The target is a bacterial ParB/Srx family N-terminal domain-containing protein.

Target sequence: KTFMILPWAGCSLNPKDIHFMQSSIKNQTGAHTVLDNAKALSNGSLKPSDLPAIKVWKDPSGKIWTLDHRRLAAFKIAGLNEVPVQWATPKEIAGQMWKMTTKTNGESIILKLGDGIKQIIGG

Starting nanobody, numbered sequentially along the chain: QVQLVESGGGLVQAGGSLRLSCAASGFTIGDYDTAWYRQAPGKEREWVAAILSSDGTTKYADSVKGRFTISRDNAKNTVYLQMNSLKPEDTAVYYCYVIGDNKYWGQGTQVTVSA

Folding the sequences together gives this model.
Amino acid sequence: KTFMILPWAGCSLNPKDIHFMQSSIKNQTGAHTVLDNAKALSNGSLKPSDLPAIKVWKDPSGKIWTLDHRRLAAFKIAGLNEVPVQWATPKEIAGQMWKMTTKTNGESIILKLGDGIKQIIGG
Amino acid sequence: QVQLVESGGGLVQAGGSLRLSCAASGFTIGDYDTAWYRQAPGKEREWVAAILSSDGTTKYADSVKGRFTISRDNAKNTVYLQMNSLKPEDTAVYYCYVIGDNKYWGQGTQVTVSA
């Protein structure tokens, strides 16, 4: 075990190539929203490197999925072409496969804004 | 603030039943996918059951299918795990897990099933 070996610096992907496992997410939890983070990412006041890398995994067909839907949604809204990623371990994938609820083959996710209001991200 | 409080664990004989509760405060649990995980001594934490926010679909690990039922009561902001036909192999600490940008775990509730 080497404390100083980082999950490969410069490991990044285009958000267009990453798919949502889940069908929906909530915009606000606590003090933060997906939409506010997306705006900050768009105008440069927040950098992707300021956020924890999203965990991703590749299925047998080569399709790339994320475990971290809120951040991917923000990245896609912001129109970013490159974001830091971290590859999930087999154990992480197996323990979270129940998240596979997409009805769009991972192309989109419903962002719940509250009071019945929804926004479709991706597509 | 955001809290998850698990309850309902205890000691029970094989064949018995327990109902676990995961009560949420500070957020609406029905807007999130919620899952139960368990960890037996010396073993890795494993997924048990989940209930999906989008349509209420329930999912179960093969080892508990037919014996455990996950449900949600939105009025009480609580997710339940009804555990029937308990086996000694079900002995574990059970954790509630709510999926959002923040990942919330409860502190766990002990279930012990005696032979």

All structures and binding outcomes here are computed, and none has been tested by experiment.

## Step 1: D33Y

Problem: What happens when D33Y puts an aromatic ring in the binder's CDR1?

Solution: The variant is a much poorer predicted binder, and the starting sequence remains the parent. D33 rests against the target's helical W98, whereas the tyrosine variant cannot be placed reliably. The ring may be too bulky for that spot.

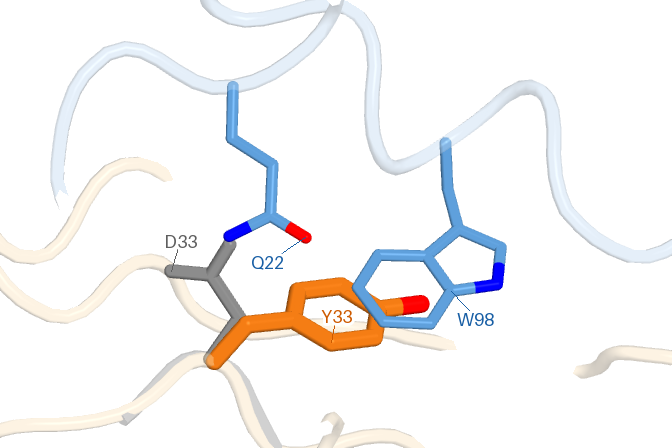
D33Y overlaid on the parent's pose near target Q22 and W98, with the old side chain gray, the new one orange and target residues blue. Dashes in these pictures mark polar contacts in a single prediction; the discussion ignores those that don't recur across predictions.

## Step 2: I99V

Problem: How does I99V, which trims one carbon from CDR3, affect the design?

Solution: The predicted effect is strongly positive, and this becomes the parent sequence. Isoleucine packs against target W98 and K99, while valine only grazes W98. Reduced contact does not explain the gain, though a smaller side chain might let the surrounding surfaces settle together.

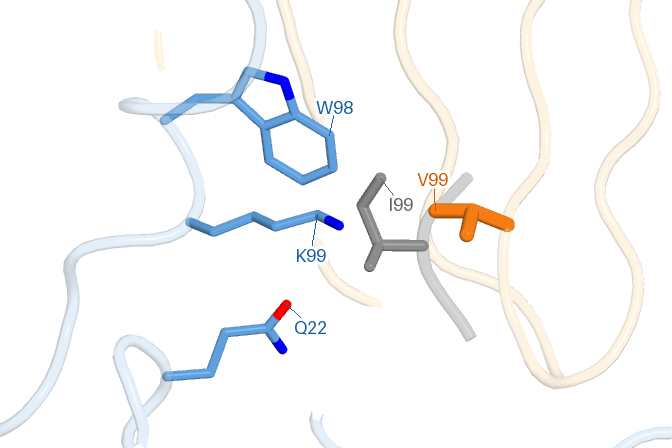
I99V beside target Q22, W98 and K99.

## Step 3: K103P

Problem: What does K103P do in CDR3?

Solution: It makes a far poorer predicted binder and is dropped. K103 forms a salt bridge with target D68, despite lying near the positive target R71. With proline, no dependable complex emerges, perhaps because it removes the charge and constrains the backbone.

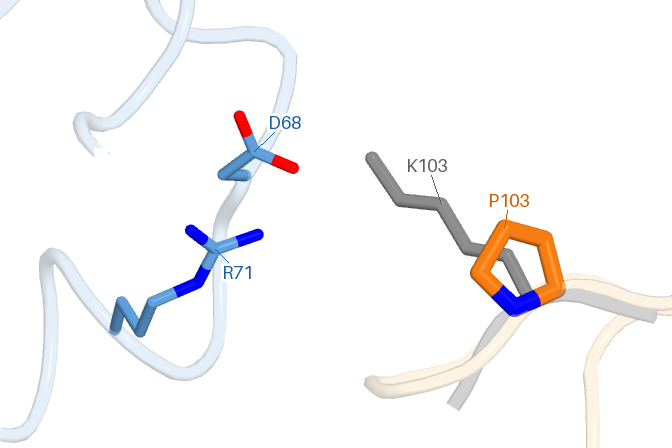
K103P with target D68 and R71.

## Step 4: D31Y

Problem: Does D31Y, replacing an acid in CDR1 with a ring, help or hurt?

Solution: The predicted effect is sharply negative, so D31 stays. Aspartate forms a salt bridge with target K26, packs on T29 and hydrogen-bonds to the G30 backbone. Tyrosine instead lies against target Q28, with its backbone bonding to R70. Binder Y32 and S53 gain hydrogen bonds, but binder D101 loses its salt bridge to target R70. The new contacts apparently cannot compensate for the rearrangement.

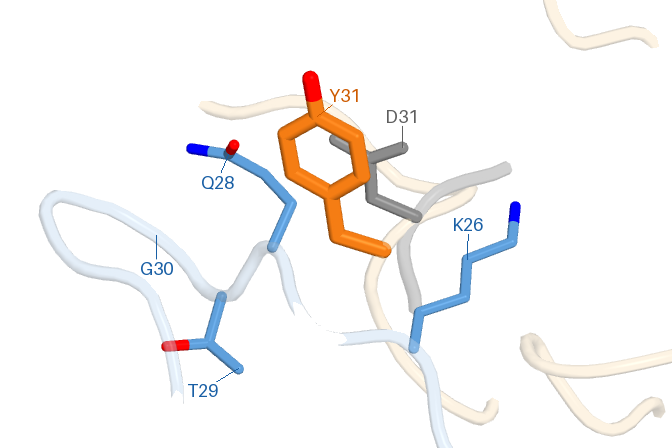
D31Y among target K26, Q28, T29 and G30.

## Step 5: G30Y+S53Y

Problem: How does the binder respond to G30Y+S53Y, a tyrosine each in CDR1 and CDR2?

Solution: This is a much poorer predicted binder, and neither mutation is kept. In the parent, the G30 backbone hydrogen-bonds to target K26, which S53 brushes. The variant has no trustworthy binding arrangement. Crowding is plausible, but either ring could be responsible.

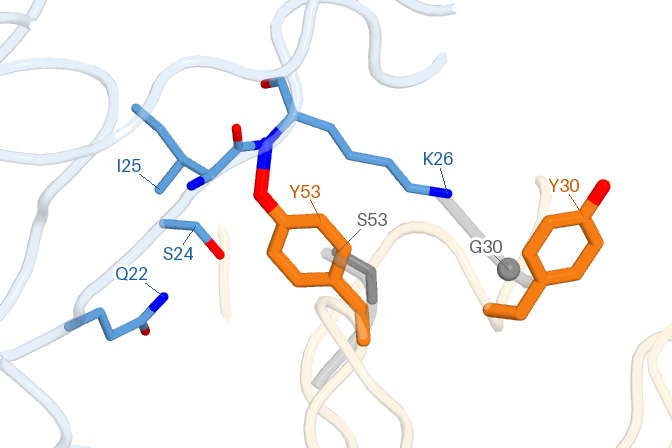
G30Y+S53Y near target Q22, S24, I25 and K26.

## Step 6: Y32F+D55E

Problem: What follows from Y32F+D55E, which removes a CDR1 hydroxyl and lengthens a CDR2 acid?

Solution: The pair gives a better predicted binder and becomes the parent sequence. F32 keeps the tyrosine's packing on target T29 and adds R70. Where D55 only skims target S24 and K112, E55 hydrogen-bonds to the S23 and S24 backbone and to the S23 and T101 side chains, also packing on T101.

Binder D31 gains contacts with target Q28 and R70, and binder L52 with Q22, while the D31 and D101 salt bridges disappear. This comparison alone cannot divide the credit.

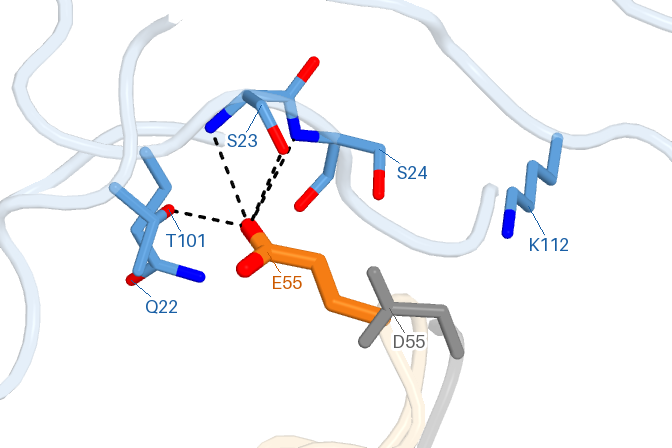
D55E with target Q22, S23, S24, T101 and K112.

## Step 7: E55D

Problem: What if E55D restores the shorter acid while F32 stays?

Solution: The predicted effect is negative, and E55 is retained. Aspartate gives up the hydrogen-bond network and again barely reaches target S24 and K112. Binder D31 regains its salt bridge to target K26, but binder F32 leaves R70. Since the charge is unchanged, glutamate's extra reach seems to be what matters.

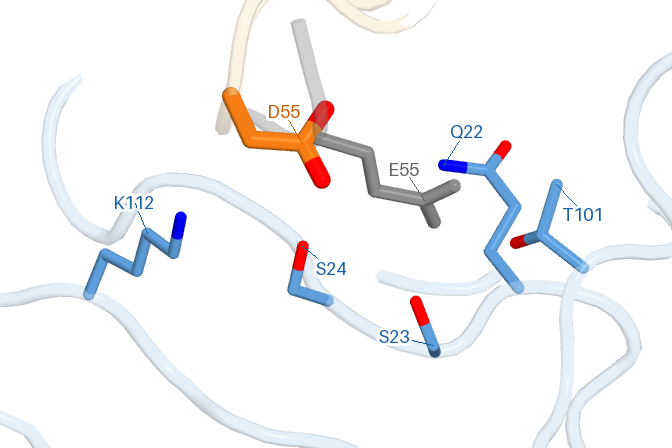
E55D with target Q22, S23, S24, T101 and K112.

## Step 8: D101N

Problem: Does it matter if D101N turns a CDR3 acid into an amide?

Solution: The variant is a far poorer predicted binder and is set aside. D101 packs on and hydrogen-bonds to target T29, whereas asparagine only brushes target T29, H32 and R70. Binder D31 and F32 also lose their R70 contacts. The carboxylate may help position both loops near this basic patch.

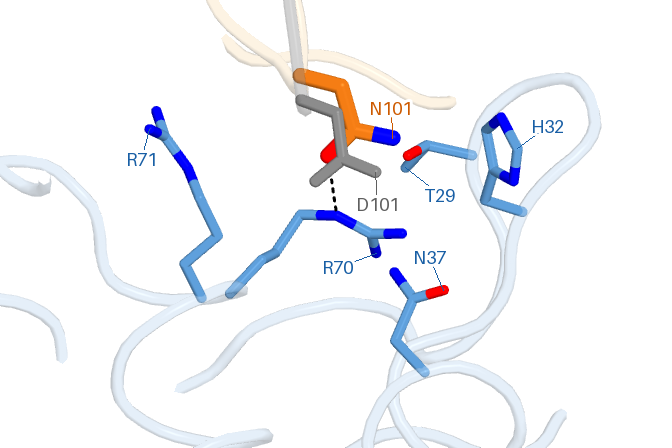
D101N near target T29, H32, N37, R70 and R71.

## Step 9: D33S+Y97R

Problem: What comes of D33S+Y97R, a smaller CDR1 residue together with a positive charge in CDR3?

Solution: The predicted effect is strongly negative, leaving the parent unchanged. D33 hydrogen-bonds to target Q22 and packs on W98, while Y97 lightly touches target Q96. The variant finds no convincing placement. Losing the aspartate's bond or adding charge could each contribute.

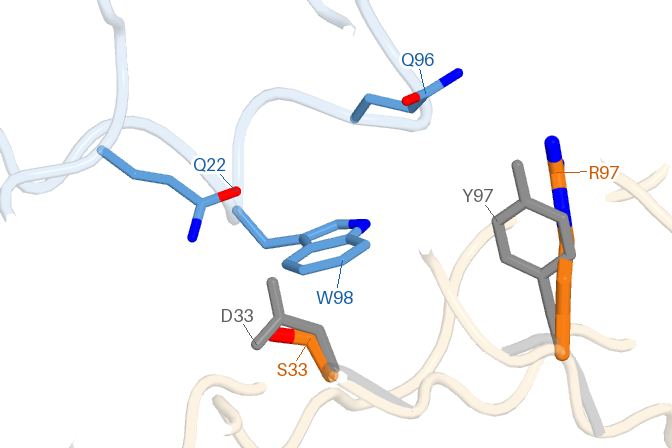
D33S+Y97R overlaid on the parent's pose, with target Q22, Q96 and W98.

## Step 10: S54Y

Problem: How does S54Y fare in CDR2?

Solution: It yields a much poorer predicted binder and is discarded. Serine nestles against target strand residues S24 and I25, hydrogen-bonding to S24 and, through its backbone, to K112. The tyrosine complex cannot be modelled with confidence, suggesting too little room for a ring.

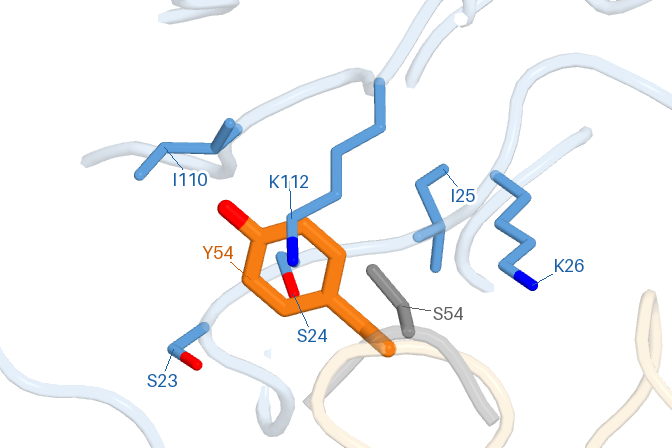
S54Y overlaid on the parent's pose, with target S23, S24, I25, K26, I110 and K112.

## Step 11: G100A

Problem: What does G100A achieve by adding a methyl group to CDR3?

Solution: The predicted effect is essentially neutral, and the parent keeps glycine. A faint contact with target R70 becomes a faint one with T29. Binder D101 gains a backbone-to-backbone bond with target T29, while binder E55 loses its bond to the S24 backbone, changes that may offset each other.

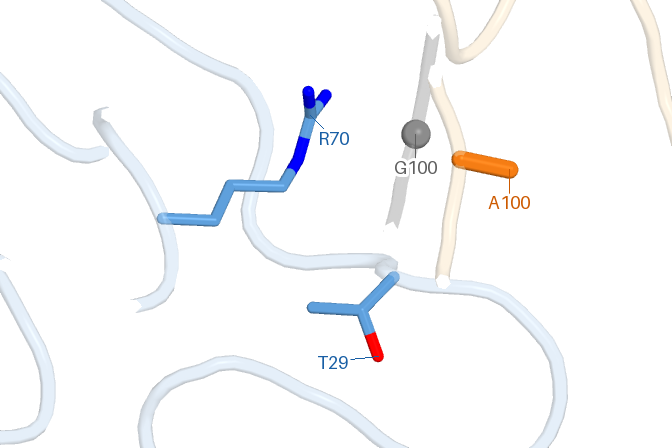
G100A beside target T29 and R70.

## Step 12: S53I

Problem: What happens when S53I makes CDR2 more hydrophobic?

Solution: The result is a poorer predicted binder, so serine stays. Isoleucine packs on target I25 and K26, where serine scarcely meets K26. However, binder D31 loses contact with target Q28, and binder E55 and D101 each lose a hydrogen bond. Added bulk here seems to disturb contacts elsewhere.

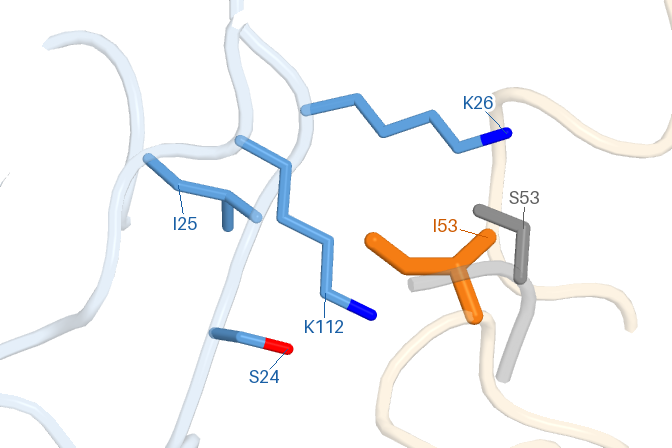
S53I with target S24, I25, K26 and K112.

## Step 13: E55D+D101G

Problem: What is the effect of E55D+D101G, which shortens one acid and removes another?

Solution: The predicted effect is heavily negative, and both mutations are dropped. In the parent, E55 bonds to target S23, S24 and T101, and D101 to target T29; the variant has no reliable bound structure. E55D is already unfavorable alone, and removing the second anchor probably compounds the loss.

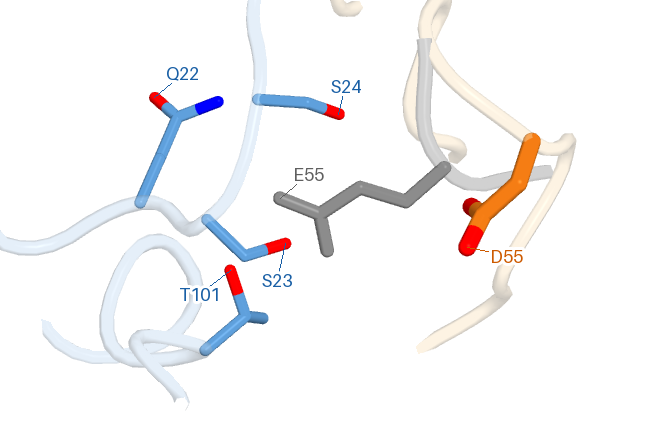
E55D overlaid on the parent's pose, with target Q22, S23, S24 and T101.

## Step 14: F32W

Problem: How does F32W, enlarging the CDR1 ring, change things?

Solution: Tryptophan makes a far poorer predicted binder, and F32 remains. Phenylalanine packs on target T29 and R70, but tryptophan keeps only T29. Binder D31 loses its contacts with target Q28 and R70, and binder D101 its T29 hydrogen bond. The double ring probably displaces its neighbors.

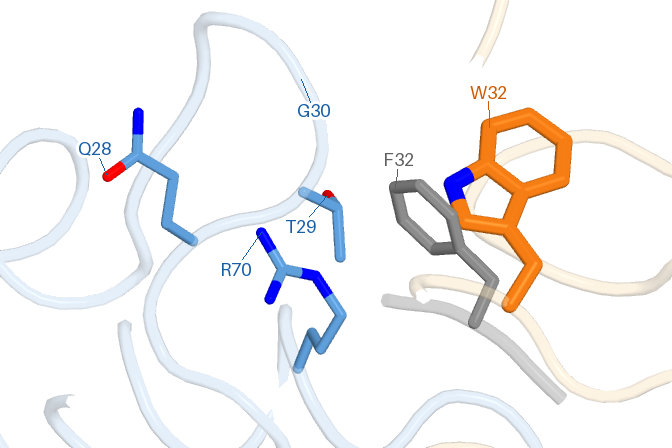
F32W among target Q28, T29, G30 and R70.

## Step 15: K59P

Problem: What does K59P do at the end of CDR2?

Solution: Its predicted effect is negative, and lysine is kept. Both residues pack on target W98, and binder S54 even gains a bond to the target S24 backbone. The contacts do not explain the decline, though proline may strain the binder's backbone.

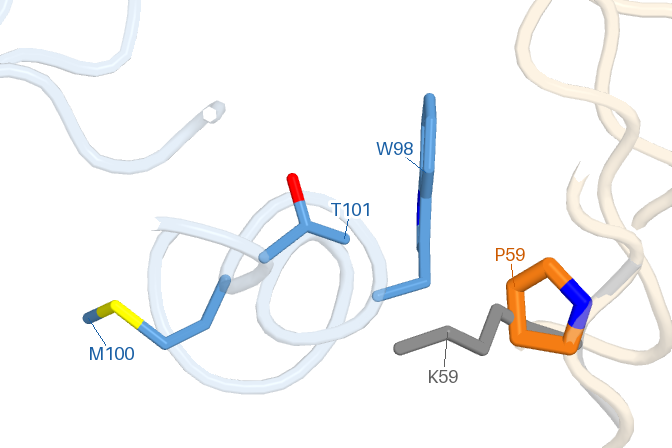
K59P near target W98, M100 and T101.

## Step 16: A50G+D101H

Problem: How does the design respond to A50G in CDR2 combined with D101H in CDR3?

Solution: A50G+D101H is a much poorer predicted binder and is not carried forward. Glycine reduces alanine's packing on target W98 to a graze. Histidine abandons the aspartate's hold on target T29 and just touches target P52. Binder D31 and F32 lose R70, although D31 and D33 gain salt bridges to target K26 and K99. Either mutation may contribute, but the pattern resembles D101N.

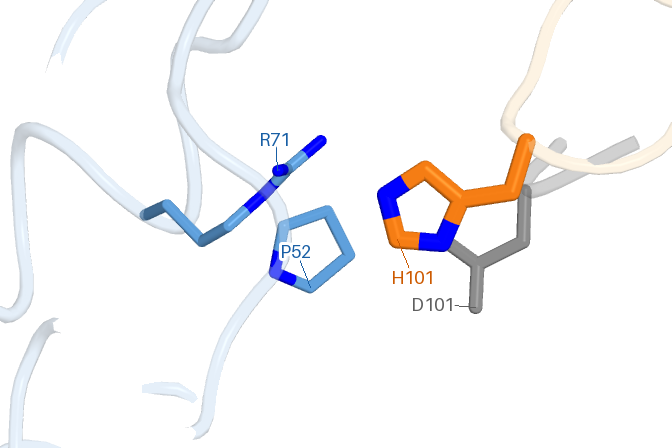
D101H near target P52 and R71, with the parent overlaid on the new pose.

## Step 17: S54A

Problem: What happens when S54A removes a hydroxyl from CDR2?

Solution: The variant is a better predicted binder and becomes the parent sequence. Alanine loses serine's hydrogen bond to target S24 but preserves the packing on S24 and I25 and the backbone bond to K112. Binder E55 trades its bonds to target S23 for one to Q22 and one from its own backbone to S24. Binder L52 leaves target Q22, and binder V99 now packs on W98. Compact size appears to matter more here than the hydroxyl.

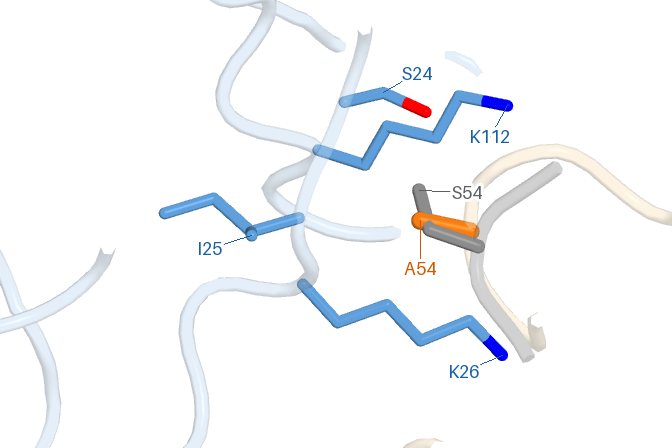
S54A with target S24, I25, K26 and K112.

## Step 18: D33A+A54Q

Problem: What results from D33A+A54Q, shrinking a CDR1 residue and lengthening one in CDR2?

Solution: The predicted effect is strongly negative, so the parent stands. D33 contacts target Q22 and W98, and A54 fits against target S24 and I25, but the variant has no credible docked arrangement. A lost hydrogen bond at 33 and crowding at 54 are both possible, and cannot be separated.

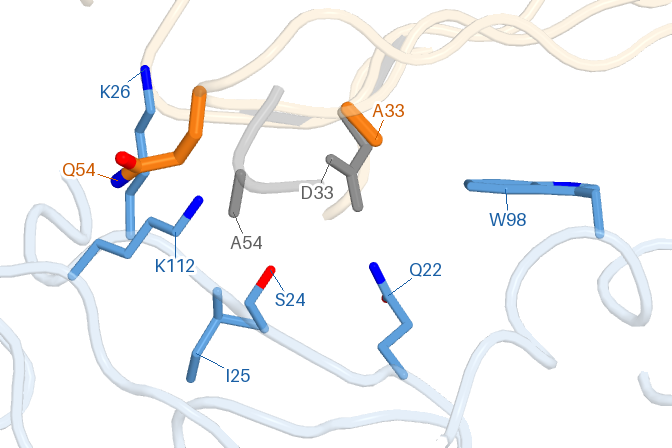
D33A+A54Q overlaid on the parent's pose, with target Q22, S24, I25, K26, W98 and K112.

## What the target wants

The best design carries Y32F+S54A+D55E+I99V and is a far better predicted binder than the start, with a confidently modelled interface.

Final sequence: QVQLVESGGGLVQAGGSLRLSCAASGFTIGDFDTAWYRQAPGKEREWVAAILSAEGTTKYADSVKGRFTISRDNAKNTVYLQMNSLKPEDTAVYYCYVVGDNKYWGQGTQVTVSA

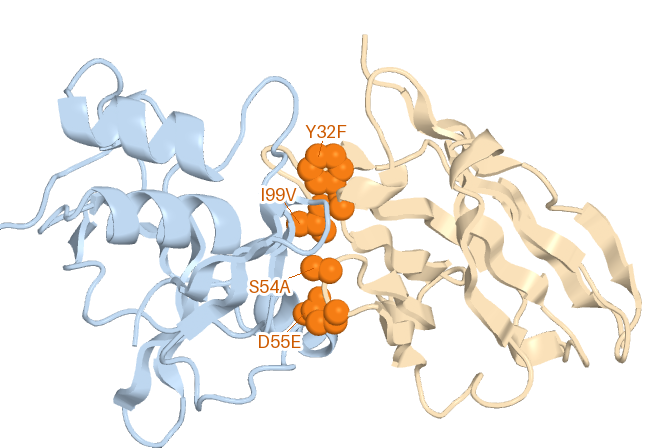
The final complex, with the target pale blue, the binder pale orange and side chains that differ from the start as orange spheres.

The predictions favor a close fit around target W98, supplied by binder D33, A35, W47, A50, L52 and V99, with valine preferred to isoleucine. Binder Y37 hydrogen-bonds to target W98 and the G95 backbone. D33 also bonds to target Q22, and every variant replacing it fares worse, though only tyrosine is tried alone.

Along the target's S24 to K26 strand, the predictions favor small residues at binder positions 53 and 54, followed by a glutamate at 55 long enough to reach target Q22 and T101. Around target Q28, T29 and R70, they favor aspartates at binder 31 and 101 and a single aromatic ring at 32. Binder K103 pairs with target D68, and binder E44, never varied, with target K91.

The changes to avoid are added bulk at binder positions 31, 32, 33, 53 and 54, proline at 59 or 103, a shorter acid at 55 and loss of the acid at 101. Against this target, new local packing or an extra salt bridge is no guarantee of better predicted binding when neighboring contacts are lost.